Interviewer: The target is a KfrA N-terminal DNA-binding domain-containing protein from Betaproteobacteria, possibly just one domain of it: MKFGFPRLWRRQPASGLPAEIEQARALIEAVDRGGLPLNPAKVNAIARDLGLEVSRQAPVEQTVERIRACLQR

The starting binder is an antibody Fv, numbered sequentially along each chain: VH: QVQLVQSGAEVKKPGASVKVSCKASGYISSLDLINWVRQAPRQGLEWMGMIAFGRDLTRYAQKFKDRVTMTRDTSTSTVYMELSSLRSEDTAVYYCARTTATGKGKGGFDYWGQGTLVTVSS VL: DIVMTQTPLSLSVTPGQPASISCRSSESLLNIFGDILLYWYLHKPGQPPQLLIYLASNRASGVPDRFSGSGSGTDFTLKISRVEAEDVGVYYCMQRLTGAITFGGGTKVEIK

Modelled complex:
């Protein structure tokens, strides 16, 4: 049906991208504008929605870079 | 703990440039930002821009974007702010300040350099 | 750019009395993750500025509990429950919702 990012098993939003992809893009765009990922639990939730396995003890900057890599594939 | 040490005071003529350094000691993560803030005599704090230590990210305040350049040297943990085409109203104390994503003070400017006085006079 | 408006411009306070400083932003400082990106600083004479309050209401390390921050949306307040001589200086609010960080104009606090 649609090509692009891996299907993470959510209904596709009206924009044509899965909701978890849109949420992850919003995080990365904010960080790239000089925003900061101030809520690690929310960052981890976004990563898990993309299918990543994330330890609560992982540094938040590592998880952000894993999300970025996922979006660039 | 993080420490920020800035280069010494400078006296410049109008039209010249100044380059102020800010050397960080202690742990700096890839998400950490170094901000530049100035205060002219009898004025408030004015943000000039920021640069990330661990990645290719700079943002400049609109007022300064045509005159300011921020660079980094990761091998010495040092950032630089260069302000060109100096005017007398650029006379100010220039501070560098760190932002980190975690811990108490997150998102704020939790560590500041000692300040660098730049005087622009003919 | 988000405009930050502080009132009053100055305060003269008897030691031991409370003080209250207002900061208003031209737009809401709540981000999409529910964080309120509002900060307070004290700039004492002869020192660099120091962070007092982060994320609207949290005290930074080493900040006495007589300092408290509150507010949401566009209206924010810094309170000092009992002003001490060491609290003299200029207080600034700051926003970082956007990539164009802005400060309020400052509130000078003096002891009378």
């Amino acid at each position: 049906m649609k090509f692009g990012f891996p299907r993470l098993w959510r209904r596709q939003p009206a924009s044509g991208l899965p909701a978890e992809i849109e949420q992850a893009r919003a995080l990365i765009e904010a960080v790239d504008r000089g925003g900061l990922p101030l809520n690690p639990a929310k960052v981890n939730a976004i990563a898990r929605d993309l299918g990543l396995e994330v330890s609560r003890q992982a540094p938040v900057e590592q998880t952000v870079e894993r999300i970025r890599a996922c979006l660039q594939r | 703990q993080v420490q920020l040490v800035q280069s010494g005071a400078e006296v410049k003529k109008p039209g010249a440039s100044v380059k102020v350094s800010c050397k960080a000691s202690g742990y700096i993560s890839s998400l950490d930002l170094i901000n530049w803030v100035r205060q002219a005599p009898r004025q408030g704090l004015e943000w000039m821009g920021m640069i990330a230590f661990g990645r290719d990210l700079t943002r400049y305040a609109q007022k300064f974007k045509d005159r300011v350049t921020m660079t980094r040297d990761t091998s010495t943990s040092t950032v630089y702010m260069e302000l060109s085409s100096l005017r007398s109203e650029d006379t100010a104390v220039y501070y560098c300040a760190r932002t980190t994503a975690t811990g108490k003070g997150k998102g704020g400017f939790d560590y500041w350099g000692q300040g660098t006085l730049v005087t622009v006079s003919s | 750019d988000i405009v930050m408006t502080q009132t009053p411009l100055s305060l003269s306070v008897t030691p031991g009395q409370p003080a209250s400083i207002s900061c208003r932003s031209s737009e809401s400082l709540l981000n999409i993750f529910g964080d309120i990106l509002l900060y307070w600083y004290l700039h004492k004479p002869g020192q660099p500025p120091q962070l007092l309050i982060y994320l609207a209401s949290n005290r930074a390390s080493g900040v006495p509990d007589r300092f408290s921050g509150s507010g949401s949306g566009t209206d924010f307040t810094l309170k000092i429950s009992r002003v001490e001589a060491e609290d003299v200086g200029v207080y600034y609010c700051m926003q970082r919702l956007t990539g164009a960080i802005t400060f309020g104009g400052g509130t000078k606090v003096e002891i009378k």

Where do they meet?

Designer: Mainly at the target loop from Gly34 to Asn39 and the helices around it. Heavy-chain Leu33, Thr99 and Ala101 gather around target Leu36, while heavy-chain Arg55, Arg59 and Lys106 and light-chain Arg96 hydrogen-bond to the target's backbone. All structures and binding effects here are computed predictions, not laboratory measurements.

Interviewer: What comes of heavy-chain S30T with light-chain I32Q?

Designer: This candidate ranks higher and becomes the parent sequence. Heavy-chain Thr30 grazes target Glu61, as serine does. Light-chain Ile32 brushes target Ala26, whereas glutamine has no lasting contact. These contacts don't explain the gain, and neither edit can be credited alone.

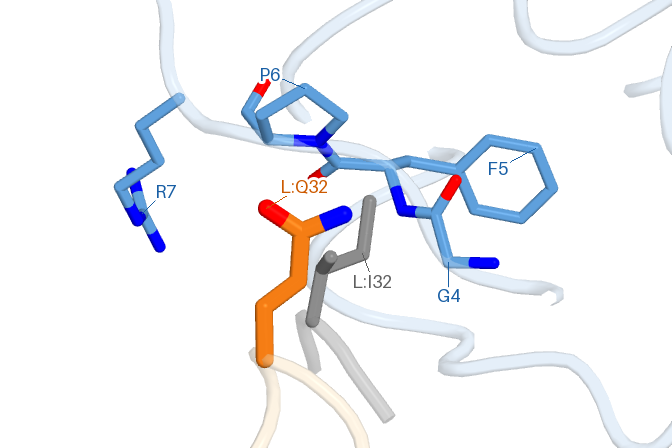
Light-chain I32Q is shown with target Gly4, Phe5, Pro6 and Arg7, with the old side chain gray, the new one orange and the target blue. Only one of the repeated predictions is pictured each time, with dashes for its possible hydrogen bonds; the discussion ignores those that don't recur across predictions.

Interviewer: How about light-chain L37F and L55R?

Designer: The pair ranks far lower. Neither leucine has a steady hold on the target, yet the candidate has no reliable bound structure. Added bulk or charge may disturb neighboring binder loops.

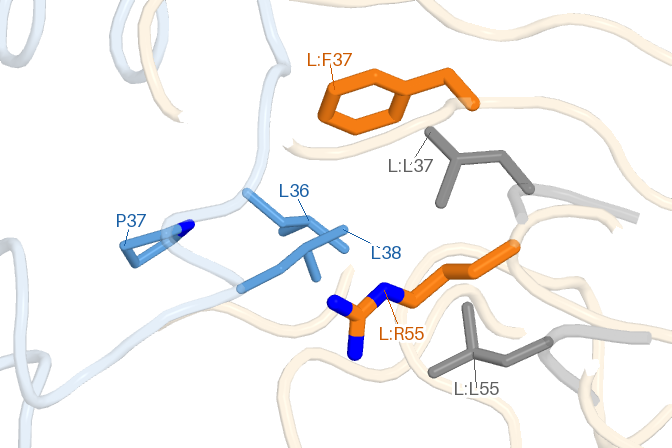
Light-chain L37F and L55R appear with target Leu36, Pro37 and Leu38.

Interviewer: And heavy-chain T99R?

Designer: It is expected to reduce affinity sharply. Threonine rests against target Leu36, and with arginine the binder's placement becomes uncertain. A long, charged side chain probably fits poorly beside that leucine.

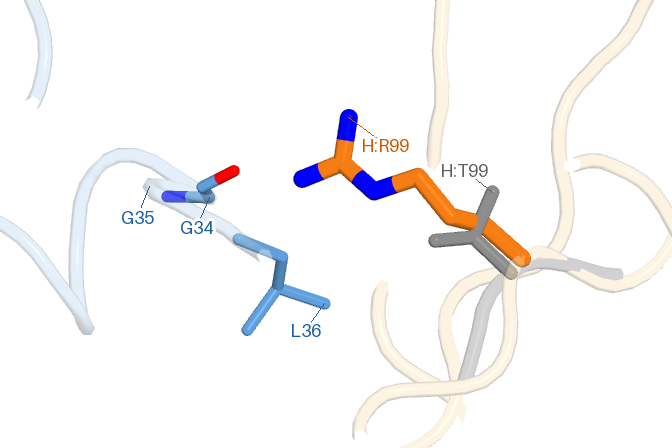
Heavy-chain T99R is overlaid on the parent pose with target Gly34, Gly35 and Leu36.

Interviewer: What does heavy-chain L31T do?

Designer: It ranks much lower. Leucine lies against target Glu61, while threonine yields no convincing complex. The shorter, more polar side chain may fail to cover the glutamate's hydrocarbon stem.

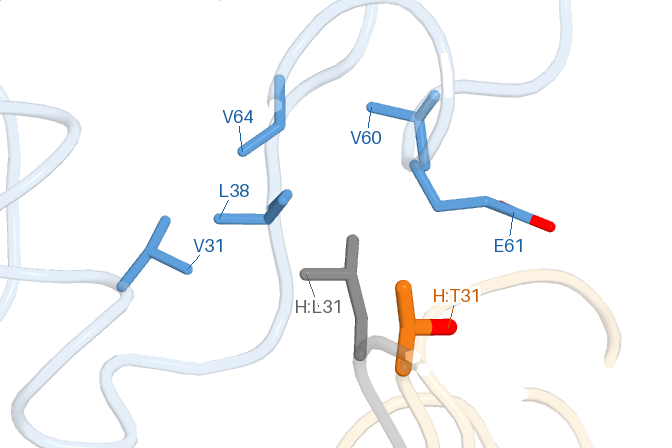
Heavy-chain L31T is overlaid on the parent pose with target Val60, Glu61 and Val64.

Interviewer: What about heavy-chain R55L with light-chain L97Y?

Designer: Together they are expected to reduce affinity greatly. Heavy-chain Arg55 hydrogen-bonds to the backbone of target Val31, and light-chain Leu97 has no regular partner. The edited binder finds no clear position. Leucine's side chain cannot make that bond, which may be the cause, though the tyrosine could contribute.

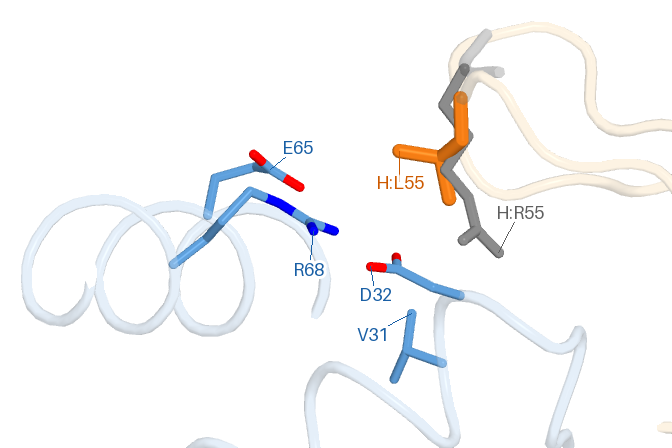
Heavy-chain R55L is overlaid on the parent pose with target Val31, Asp32, Glu65 and Arg68.

Interviewer: And heavy-chain T102W with G107L?

Designer: That candidate also ranks far lower. Thr102 only skims target Val60, and Gly107 makes no consistent contact. Enlarging both leaves the binding mode unresolved, perhaps by crowding or reshaping their loop, CDR-H3.

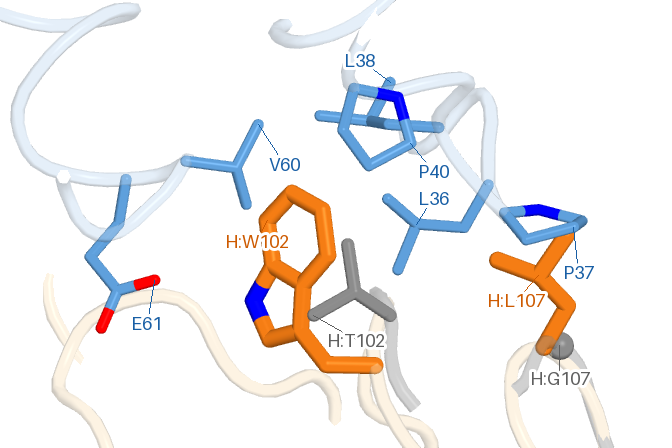
Heavy-chain T102W and G107L are overlaid on the parent pose with target Pro37, Pro40 and Val60.

Interviewer: What happens with light-chain N31W?

Designer: It is expected to enhance affinity and joins the parent sequence. Asparagine has no stable contact, but tryptophan lies against target Ala30, Leu36 and Pro37. Its broad ring plausibly suits this nonpolar patch where helix meets loop.

The binder also shifts. Heavy-chain Thr99 and Ala101 and light-chain Arg96 give up their packing against target Leu36. Heavy-chain Leu33 and Thr99 now meet target Gly35, and heavy-chain Ala101 reaches target Leu38.

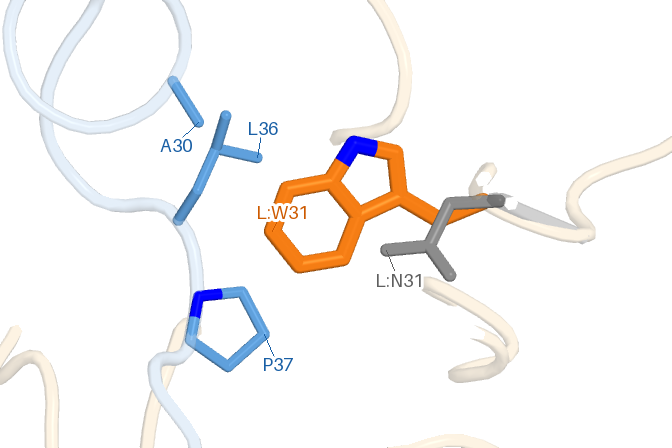
Light-chain N31W appears with target Ala30, Leu36 and Pro37.

Interviewer: How does heavy-chain T102K with light-chain W31F fare?

Designer: It ranks much lower. In the parent sequence, heavy-chain Thr102 sits against target Pro40 and light-chain Trp31 covers the nonpolar patch. The candidate cannot be placed with confidence. The smaller ring, a charge beside the proline, or both could be responsible.

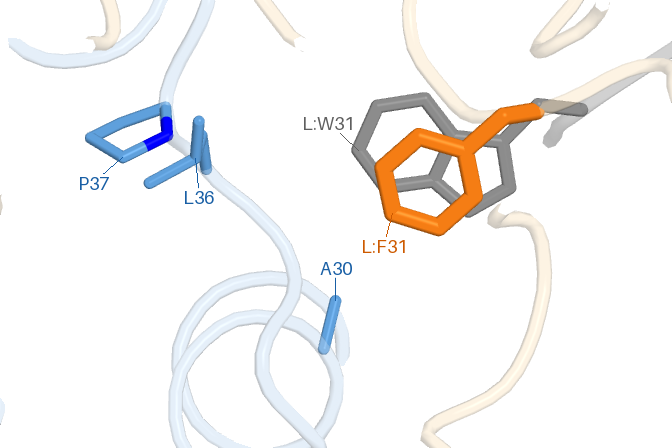
Light-chain W31F appears with target Ala30, Leu36 and Pro37.

Interviewer: And heavy-chain K106L?

Designer: This edit is expected to reduce affinity steeply. Lysine runs along target Pro37 and hydrogen-bonds to the backbone of target Leu38, whereas leucine gives no dependable arrangement. The position may need length and a positive tip as well as nonpolar surface.

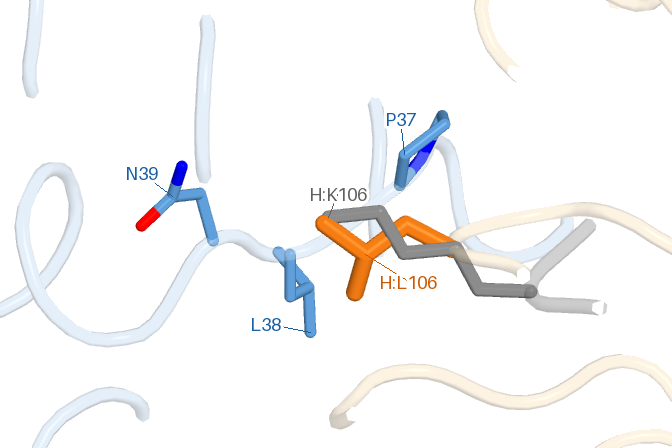
Heavy-chain K106L is drawn with target Pro37, Leu38 and Asn39.

Interviewer: What about light-chain F33I?

Designer: It ranks about level, and the parent sequence keeps phenylalanine. The ring leans on target Ala26 and Leu27, while isoleucine makes no persistent contact, so that packing seems to contribute little.

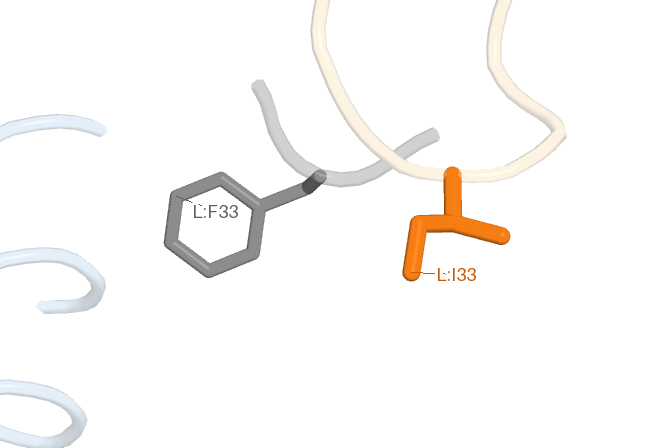
Light-chain F33I is shown with no target residue near enough to draw.

Interviewer: What if light-chain Q32I restores the starting residue?

Designer: The candidate ranks far lower. Glutamine only grazes target Ala26, yet isoleucine leaves the complex poorly defined. So slight a contact doesn't explain the drop. The residue may instead influence how its loop presents the neighboring Trp31.

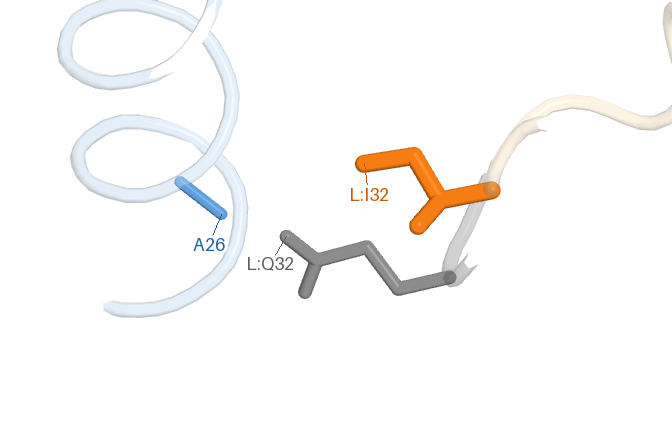
Light-chain Q32I is drawn with target Ala26.

Interviewer: And light-chain W31V?

Designer: It is expected to reduce affinity substantially. Valine keeps none of tryptophan's contacts with target Ala30, Leu36 and Pro37. The binder moves, with heavy-chain Leu33 and Thr99 leaving the target loop's glycines for Leu36, and heavy-chain Leu31 meeting target Pro37. These contacts resemble the starting ones, suggesting that the large ring holds the shifted arrangement in place.

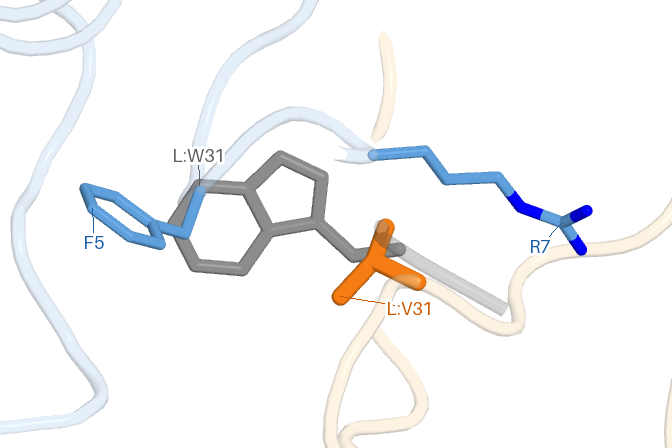
Light-chain W31V is shown in the new pose with target Phe5 and Arg7.

Interviewer: What does heavy-chain G107D do?

Designer: It ranks much lower. Glycine lightly touches target Gly35 and Pro37, and aspartate produces no trustworthy placement. There is probably little room for a side chain, especially one whose charge needs water or a partner.

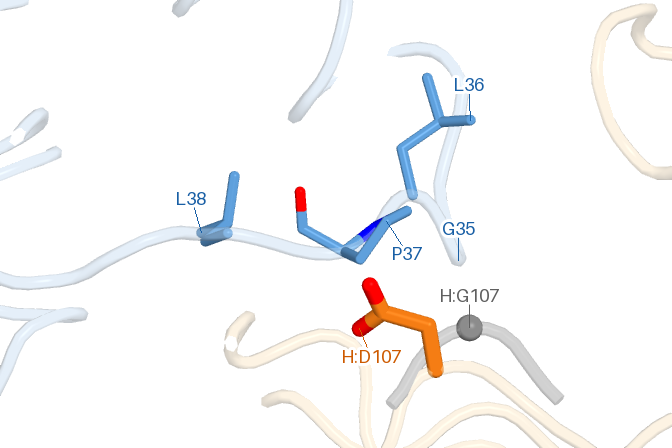
Heavy-chain G107D is overlaid on the parent pose with target Gly35 through Leu38.

Interviewer: How about heavy-chain A101W with light-chain Y39D?

Designer: The combination is expected to reduce affinity severely. Heavy-chain Ala101 nestles against target Leu38, their backbones hydrogen-bonded, and light-chain Tyr39 brushes target Pro37. With both edits, no clear complex emerges. Tryptophan might force the backbones apart, or aspartate might remove support from the binder's loops.

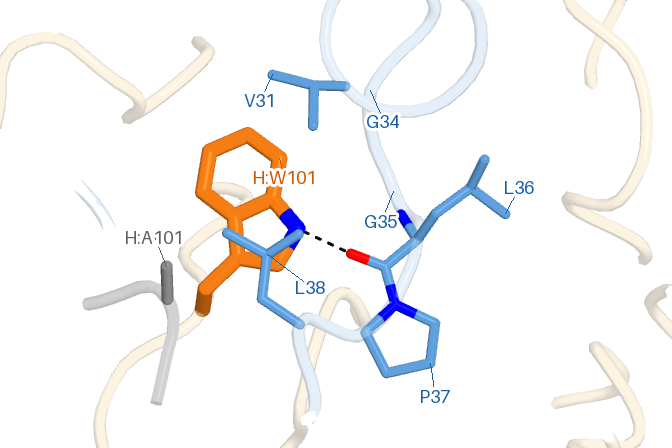
Heavy-chain A101W appears with target Val31 and Gly34 through Leu38.

Interviewer: And heavy-chain K106R with light-chain D35W?

Designer: This candidate ranks higher, and both edits enter the parent sequence. Heavy-chain Arg106 stays against target Pro37 but lacks lysine's hydrogen bond to Leu38, so that bond appears dispensable here. Light-chain Asp35 hardly reaches target Pro37, whereas tryptophan spreads over Pro37, Leu38 and Asn39.

Elsewhere, light-chain Phe33 trades target Ala26 for Asn39, light-chain Leu55 leaves target Pro37, and heavy-chain Leu33 leaves target Gly35. Broader coverage of the loop is a plausible reason for the gain, but the two edits' effects cannot be separated.

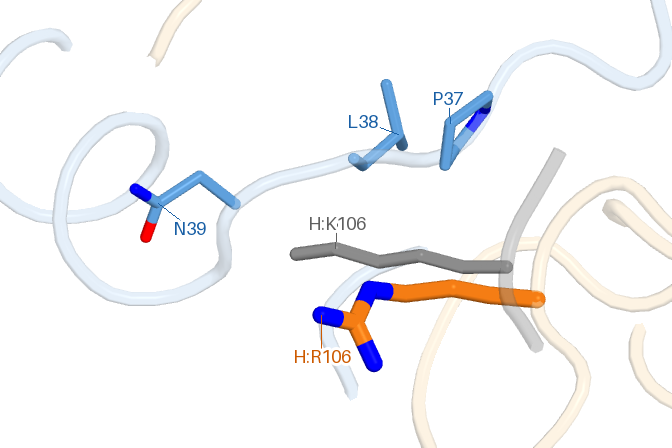
Heavy-chain K106R is drawn with target Pro37, Leu38 and Asn39.

Interviewer: What comes of heavy-chain T99S and T100G?

Designer: They rank lower and are not kept. Thr99 presses on target Gly35, a contact that serine loses, and position 100 has no steady contact either way. Threonine's methyl group may fill useful space at 99, or glycine may loosen the loop.

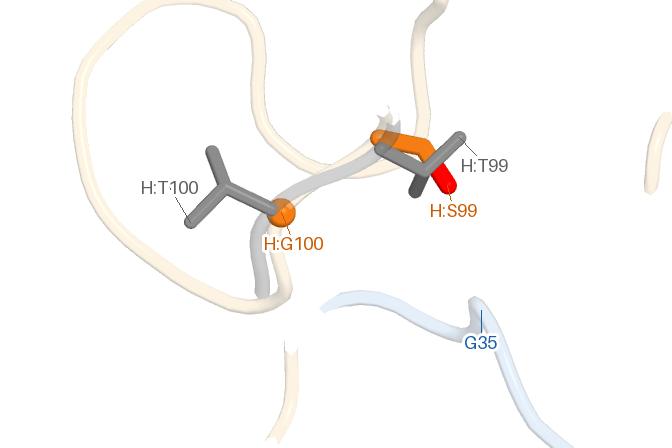
Heavy-chain T99S and T100G appear with target Gly35.

Interviewer: Which design ranks highest overall?

Designer: The one with heavy-chain S30T and K106R and light-chain N31W, I32Q and D35W. It ranks far higher than the start, and its predicted interface is moderately confident. Its sequence is: VH: QVQLVQSGAEVKKPGASVKVSCKASGYISTLDLINWVRQAPRQGLEWMGMIAFGRDLTRYAQKFKDRVTMTRDTSTSTVYMELSSLRSEDTAVYYCARTTATGKGRGGFDYWGQGTLVTVSS VL: DIVMTQTPLSLSVTPGQPASISCRSSESLLWQFGWILLYWYLHKPGQPPQLLIYLASNRASGVPDRFSGSGSGTDFTLKISRVEAEDVGVYYCMQRLTGAITFGGGTKVEIK

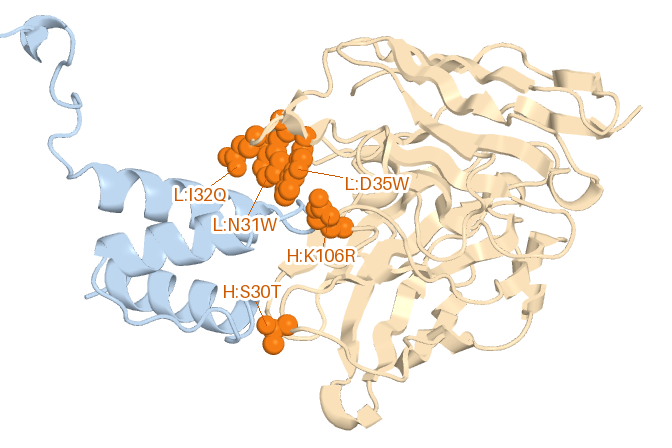
The final complex shows the target in pale blue and the binder in pale orange, with side chains that differ from the start as orange spheres.

Interviewer: What does this target want from a binder?

Designer: The predictions favor broad aromatic cover around target Pro37. Light-chain Trp31 has the clearest support, while light-chain Trp35 and heavy-chain Arg106 are supported as a pair. They also favor compact heavy-chain residues close to the loop: Thr99 at target Gly35, Ala101 at target Leu38, Thr102 at target Pro40, and glycine at 107.

Around that center, heavy-chain Arg55 and Arg59 and light-chain Arg96 supply hydrogen bonds to the target's backbone. Heavy-chain Leu31 rests on target Glu61, which hydrogen-bonds with heavy-chain Tyr27 and Ser29. Light-chain position 32 prefers glutamine to isoleucine, while 33 tolerates isoleucine.

The predictions argue against shrinking residue 31 on either chain, putting arginine at heavy-chain 99 or aspartate at heavy-chain 107, and replacing the long positive side chain at heavy-chain 106 with leucine. Tryptophan at heavy-chain 101 or 102 also looks unfavorable, though that evidence comes only from paired edits.